Q: The target is a bacterial methyltransferase type 11 domain-containing protein, possibly just one domain of it, and the binder is a nanobody.

Target sequence: MSLYEDKLFPVLLNWATRPVYRDRQRLLAQATGRVLELGVGTGANFPFYSPAATEIHGIEPAGGLLALAHDSAQQCVAPERFHIQEGDAQQLPYPDQHFDTVIACLVFCTIPDPNQAAQEAFRVLKPGGSLLSLEHVLSERPWIQRLQKTLNPAWKPLACGCQLTRDTARIFQRAGFQADTARQHRHPKLPAFAGELYEGRLLRP

Starting nanobody, numbered sequentially rather than by an antibody scheme: QLQLVESGGGLVQAGGSMRLSCAASRNLDINSMGWHRQAPGKQRELVAKIIEDFEPYADSVKGRFTISRDNTKNTVYLQMNSLKVEDTAVYYCAAKLYLDVRRYWGQGTQVTVSS

A model of the two together, with the target as the first chain:
Amino acid sequence: MSLYEDKLFPVLLNWATRPVYRDRQRLLAQATGRVLELGVGTGANFPFYSPAATEIHGIEPAGGLLALAHDSAQQCVAPERFHIQEGDAQQLPYPDQHFDTVIACLVFCTIPDPNQAAQEAFRVLKPGGSLLSLEHVLSERPWIQRLQKTLNPAWKPLACGCQLTRDTARIFQRAGFQADTARQHRHPKLPAFAGELYEGRLLRP
Amino acid sequence: QLQLVESGGGLVQAGGSMRLSCAASRNLDINSMGWHRQAPGKQRELVAKIIEDFEPYADSVKGRFTISRDNTKNTVYLQMNSLKVEDTAVYYCAAKLYLDVRRYWGQGTQVTVSS
């Protein structure tokens, strides 16, 4: 990974995602029990976990970010709950039906094989467990969809592999998840091409 | 560069109150501010933090301590009520900016609670 991808982009992403701060806080407050967060990055989400999250396991493929994630965990309430490791969401180092909650927060747009990652998230989640999603997705509105498709070739390399054109709701559905509160909506403080979000809880039946 | 200056520490009797202040040298781009403490022979631990309007507290101080922020003065306060001897520690202000991976620390202020 380049210096841009390892050092600069995570900082810029944290700043650029400030408009979804309340959505992130609301999502992560719902996490309970043994939690897995996919793609923890610098650990920006860690402060928002409540005491109901008794264990927080994190996977991050970029080894250069792990020191920052560990630092973030150490600055949280009850830091002993955090277990952060290098890993790949496409091949999770956990047994079947291990977690009560899985968090997918602004991560599925950058995973090379999101179908595989969704299958792994389903595998490691207990029956009746929750997947909590906040993800950029392809718009259902034709003109925005065309804009996303037009911009994606330039966007992808600048956003470190983030793709504007993913239908992540469908990816989760194909992996077996059932939407509970999860809905697609347009966030008013984000540009139209990046402001389509799939937000809420999905269940493993 | 961000500089943090704590004030307000000192000696207080158990059951008393004290207010700590931390002023940041710059007014922009602060993601979070908060207070940590380190008792002799112990690891530094989070006391309270403000991230926008979210305010997590350590269990040991919940209900007794209140964190607040004055954005016009770029200052964070820690109101400490019903103080106990075990609250004795050096209290450090910490801040994180949106556009910097570094966490910034103050020099610390001693709080001593006597029985």

Where do they meet?

A: At a mostly helical site. The nanobody's CDR2 loop meets target Tyr21, Arg22, Pro47 and Phe48, CDR3 reaches Trp15, Arg18 and Asp71, and the framework lies against Gln75. All structures and outcomes here are computed predictions, untested by experiment.

Q: What do Phe54Ile and Val101Leu do?

A: In CDR2, Phe54 rests on target Gln25 and Phe48, with a backbone hydrogen bond to Tyr21. In CDR3, Val101 touches target Val11 and Leu68. Predicted binding is reduced, so the start remains the running best. The variant has no reliable placement, leaving no contacts to explain the loss.

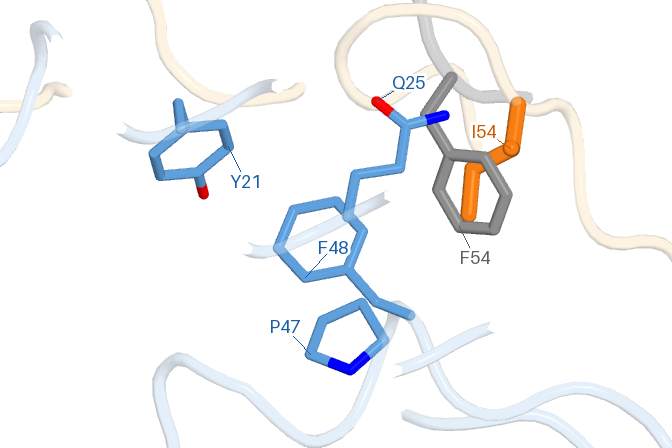
Phe54Ile near target Tyr21, Gln25 and Phe48, with the old side chain gray, the new one orange and target residues blue. Each close-up shows one of several predicted models, with close polar atoms joined by dashes; the text counts only contacts that most of the models share.

Q: And Phe54Asp with Arg103Thr?

A: Besides the ring against target Phe48, this replaces CDR3's Arg103, which forms a salt bridge with target Asp71 and leans on Gln75. The predicted loss is large. No dependable pose emerges; losing either the nonpolar packing or the charge pair could be responsible.

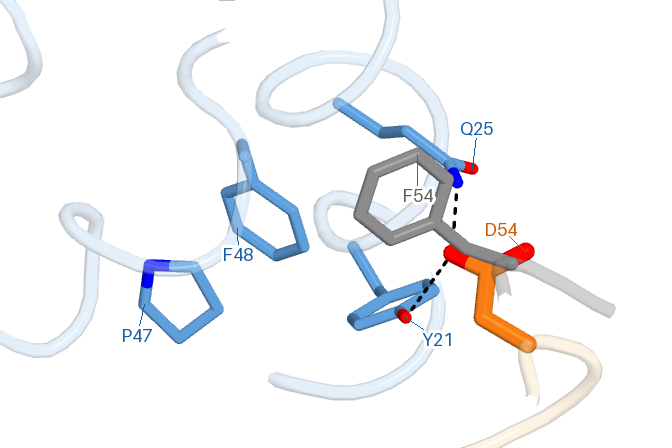
Phe54Asp beside target Tyr21, Gln25 and Phe48.

Q: What about Lys49Ser with Arg103Glu?

A: Lys49 in CDR2 hydrogen bonds to the backbone of target Gln75, while Arg103 pairs with target Asp71. Predicted affinity falls sharply, and the pose is uncertain. Glutamate may repel Asp71, though its effect cannot be separated from the serine's.

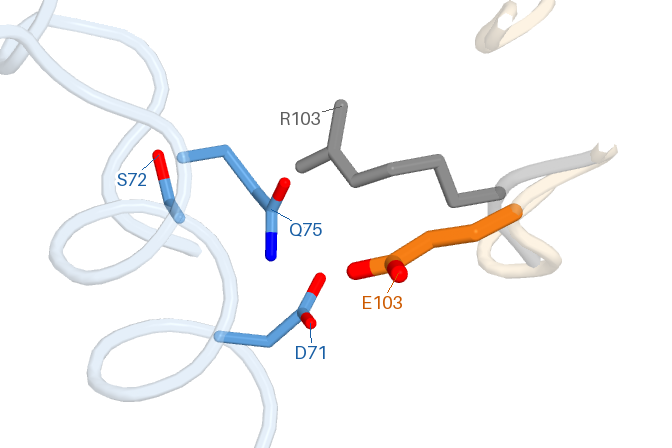
Arg103Glu overlaid on the earlier pose, with target Asp71, Ser72 and Gln75.

Q: How do Lys49Leu and Phe54Thr fare?

A: They replace the lysine bonded to target Gln75 and the ring against Gln25 and Phe48. The design scores far below the start and cannot be placed with confidence. Threonine may offer too little nonpolar surface, but either substitution could contribute.

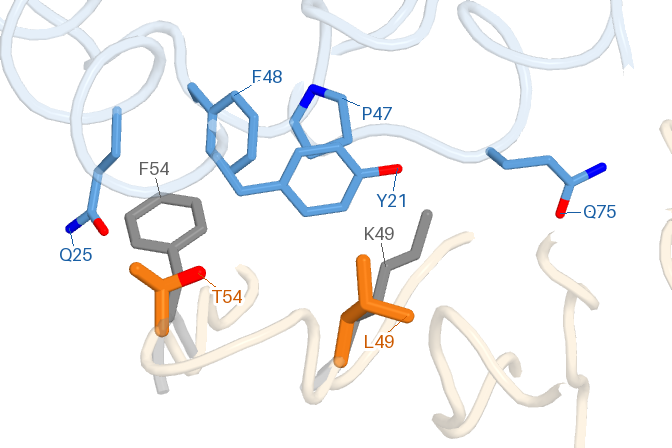
Phe54Thr and Lys49Leu with target Tyr21, Phe48 and Gln75.

Q: Suppose Phe54Ile comes with Pro56Val?

A: Phe54 meets target Tyr21, Gln25 and Phe48, whereas Pro56, also in CDR2, has no consistent partner. Predicted binding is improved, and both substitutions enter the running best.

Ile54 nestles against target Tyr21, Arg22, Gln25 and Phe48, and Val56 grazes Pro47. Target Tyr21 gains a hydrogen bond with binder Asn31 but loses those with positions 51, 53 and 54, and binder Val101 leaves target Val11. Since Phe54Ile also appears in a losing pair, its value probably depends on context; removing proline may let the loop settle around it.

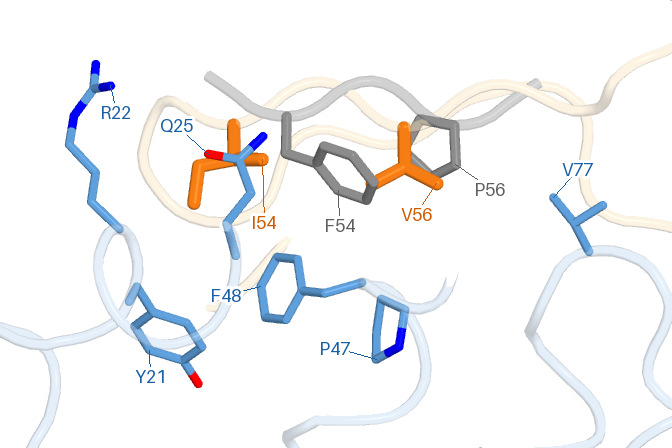
Phe54Ile and Pro56Val with target Tyr21, Arg22, Pro47 and Phe48.

Q: From there, what happens with Lys49Ser and Ile54Leu?

A: Lys49 still bonds to target Gln75, and Ile54 occupies the patch around target Tyr21 and Phe48. The pair is computed to be strongly unfavorable, with no trustworthy pose. Leucine's different branching may fit poorly, or serine may remove a contact without supplying another.

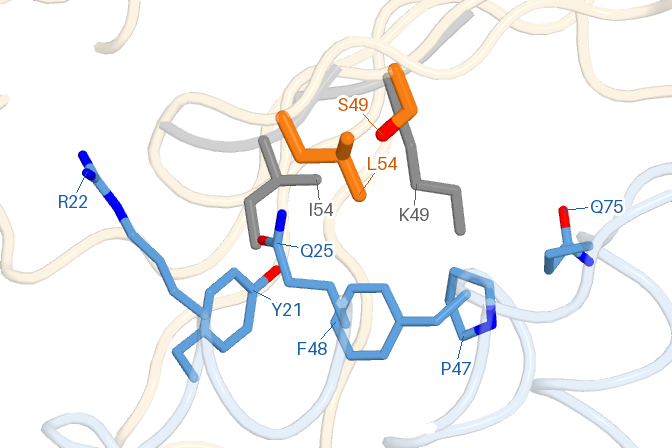
Ile54Leu and Lys49Ser with target Tyr21, Phe48 and Gln75.

Q: What of Tyr57Phe and Ala58Leu?

A: Both original CDR2 residues only brush target Val77. Predicted binding is essentially unchanged, and neither substitution is kept. The replacements brush Val77 just as lightly, suggesting that these positions lie at the rim, where a hydroxyl or extra bulk matters little.

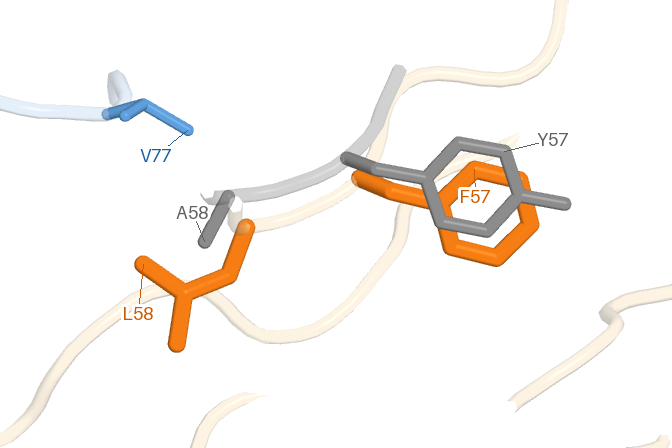
Tyr57Phe and Ala58Leu near target Val77.

Q: And Lys49Thr with Asp53Trp?

A: Lys49 holds the backbone of target Gln75, and Asp53 in CDR2 makes a salt bridge with target Arg22. There is a large predicted loss, and the binding geometry is unresolved. Bulky, neutral tryptophan cannot reproduce the charge pair, a plausible cost alongside the shortened side chain at 49.

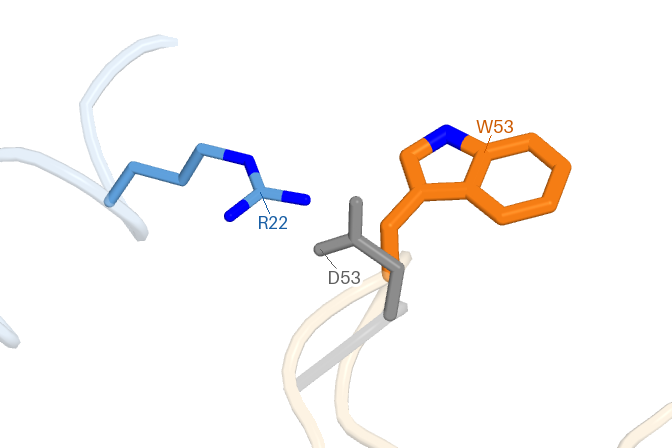
Asp53Trp beside target Arg22.

Q: What do Ile51Thr and Val101Thr give?

A: Ile51 in CDR2 lies against target Tyr21, Pro47 and Phe48, and Val101 against target Leu68. Predicted affinity falls steeply. Without a reliable pose the reason is tentative, but both substitutions bring hydroxyl groups to largely nonpolar surfaces, where shedding water may go unrewarded.

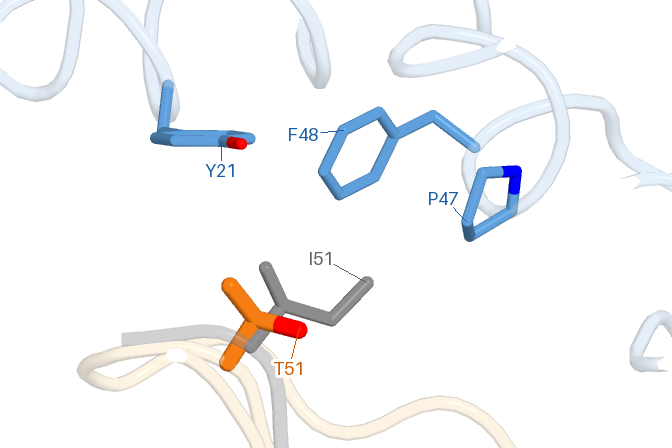
Ile51Thr overlaid on the earlier pose, with target Tyr21, Pro47 and Phe48.

Q: How about Tyr98Met and Arg103Asn, both in CDR3?

A: Tyr98 spreads across target Asn14, Trp15, Arg18 and Tyr21, while Arg103 engages target Asp71 and Gln75. This design scores far below the running best.

Met98 retains only Trp15 and Arg18. Asn103 hydrogen bonds to Asp71 and Gln75, but the salt bridge is gone. Binder His36 and Lys49 also lose their hydrogen bonds to Gln75, although binder Leu46 now touches it. The new contacts apparently cannot make up for the broad ring, charge pair and bonds given up.

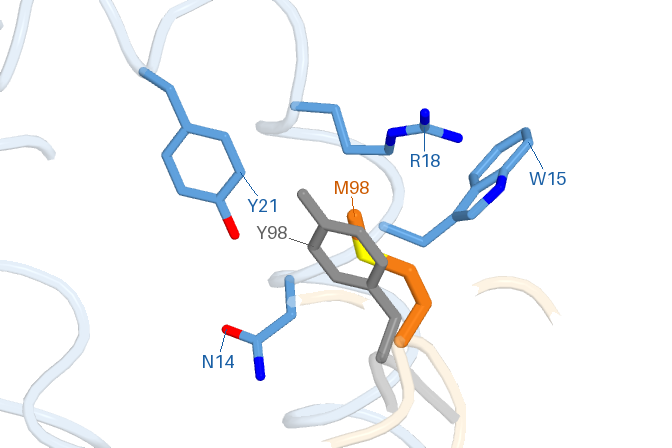
Tyr98Met with target Asn14, Trp15, Arg18 and Tyr21.

Q: What follows from Asp29Met and Val101Leu?

A: Asp29 in CDR1 has no stable contact, and Val101 touches only target Leu68. Predicted affinity rises, making this the running best.

Met29 lies against target Trp15, and Leu101 reaches target Pro10, Val11, Asn14 and Leu68. Binder His36 and Glu52 gain packing with target Gln75 and Arg18 respectively, while binder Leu99 leaves target Val11. Longer nonpolar side chains probably cover this surface better. Neither earns sole credit, and the earlier loss with Val101Leu suggests that its surroundings matter.

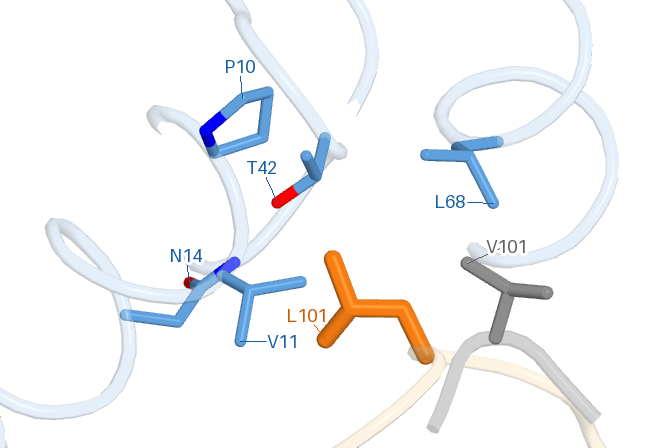
Val101Leu among target Pro10, Val11, Asn14 and Leu68.

Q: What about Ile54Phe with Val56Glu?

A: Ile54 contacts target Tyr21, Arg22, Gln25 and Phe48, and Val56 skims Pro47 and Phe48. Predicted binding is greatly reduced, and no convincing pose is found. A charge beside that nonpolar patch may be costly, and the restored ring may fit less well.

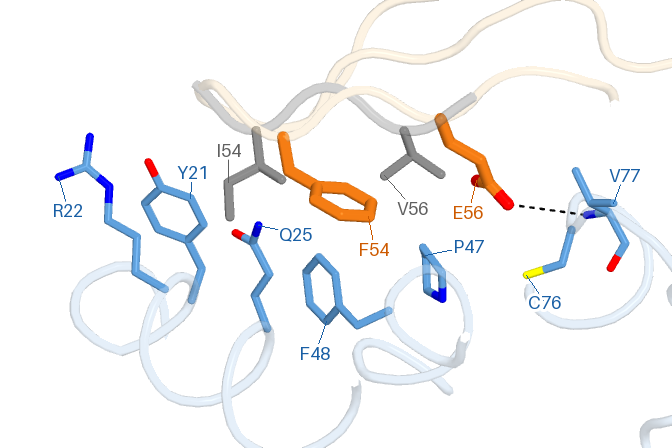
Ile54Phe and Val56Glu with target Tyr21, Pro47 and Phe48.

Q: And Met29Asp with Ile54Tyr?

A: Met29 covers target Trp15, and Ile54 sits against target Tyr21, Arg22, Gln25 and Phe48. The result is a large predicted loss.

Asp29 forms a salt bridge with target Arg18. Tyr54 keeps Gln25 and Phe48 but trades packing against Tyr21 and Arg22 for a backbone hydrogen bond to Tyr21. Among other shifts, binder Asn31 loses its bond to Tyr21 while Ile51 gains one. The added polar contacts seem a poor exchange for the packing.

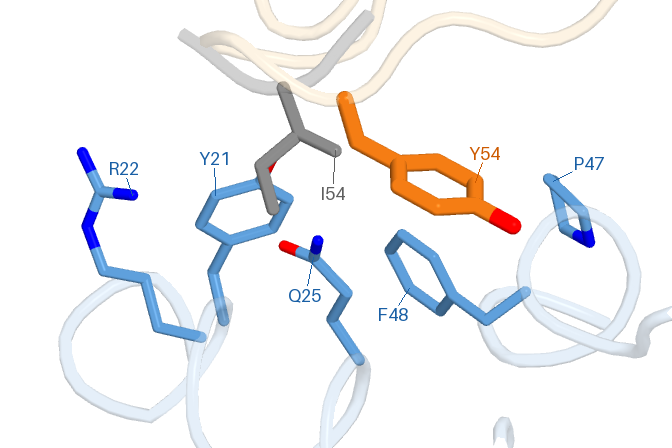
Ile54Tyr with target Tyr21, Arg22, Gln25 and Phe48.

Q: What if Met29Asp is paired with Ile54Phe?

A: The same contacts are at stake, at target Trp15 and around Tyr21. This pair is computed to be unfavorable, so the running best stands.

Asp29 again pairs with target Arg18, Phe54 touches only target Gln25 and Phe48, and binder Asn31 again loses its hydrogen bond. The loss is milder than with tyrosine, and the two designs differ only by that hydroxyl, which suggests that it suits this site poorly.

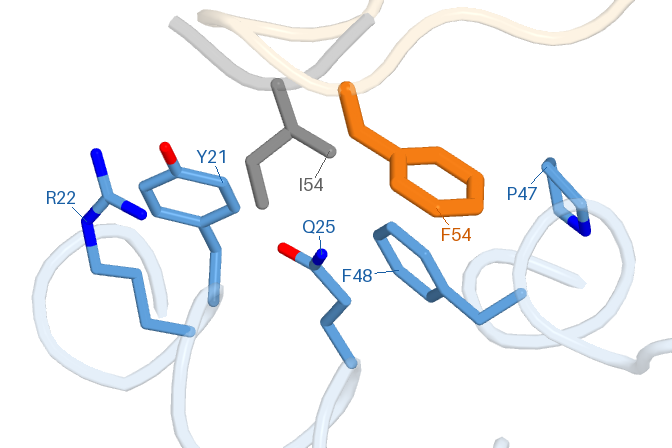
Ile54Phe with target Tyr21, Arg22, Gln25 and Phe48.

Q: How do Lys49Leu and Leu97Pro fare?

A: Lys49 bonds to the backbone of target Gln75, and Leu97 in CDR3 makes no lasting contact. There is a predicted gain, and both are carried forward.

Leu49 now rests against target Pro47, Pro97 has no regular partner, and binder Leu101 loses target Pro10. Leucine may extend the nonpolar patch, while proline may stiffen CDR3. Their effects are not separated, and Lys49Leu loses alongside Phe54Thr, so any benefit may require suitable neighbors.

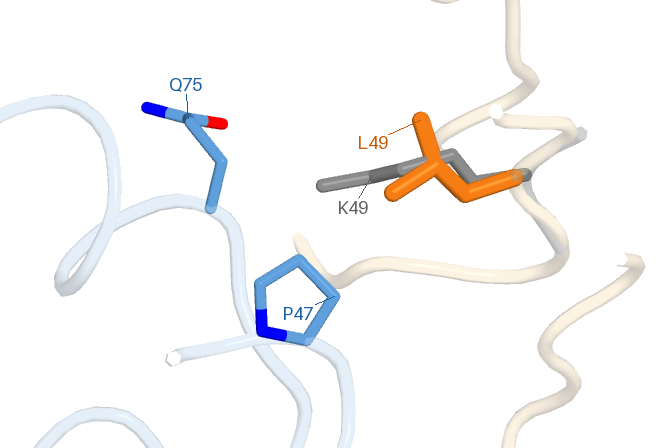
Lys49Leu with target Pro47 and Gln75.

Q: Which design is best overall?

A: That one, with predicted binding far above the start. It carries Asp29Met, Lys49Leu, Phe54Ile, Pro56Val, Leu97Pro and Val101Leu, and its interface is modelled with confidence.

Final sequence: QLQLVESGGGLVQAGGSMRLSCAASRNLMINSMGWHRQAPGKQRELVALIIEDIEVYADSVKGRFTISRDNTKNTVYLQMNSLKVEDTAVYYCAAKPYLDLRRYWGQGTQVTVSS

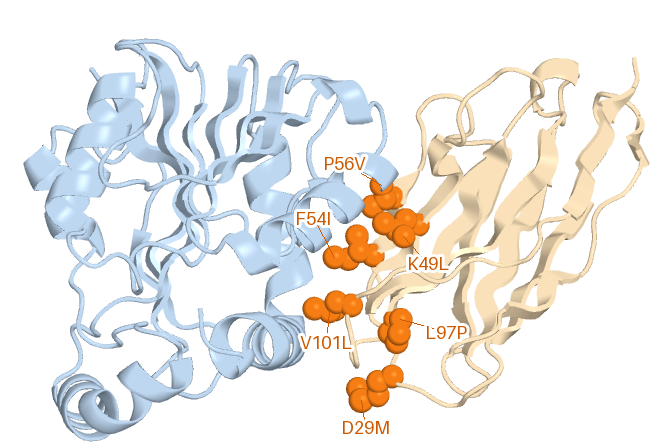
The final complex, with the target pale blue, the binder pale orange and side chains that differ from the start as orange spheres.

Q: So what does this target want from a binder?

A: The predictions favor aliphatic CDR2 side chains against target Tyr21, Pro47 and Phe48: Leu49, Ile51, Ile54 and Val56. Along the target helix bearing Val11, Asn14 and Trp15, they favor the nonpolar reach of binder Met29 and Leu101 and the broad ring of Tyr98.

The favored design also holds salt bridges from binder Asp53 to target Arg22 and from binder Arg103 to target Asp71. Its Asn31 hydrogen bonds to target Tyr21, and framework His36 and Trp105 engage target Gln75.

Because the substitutions come in pairs, preferences at single positions remain inferences. With that caution, the predictions argue against breaking either salt bridge, placing polar side chains at 51, 54, 56 or 101, restoring a ring at 54, or shortening 49 to serine or threonine.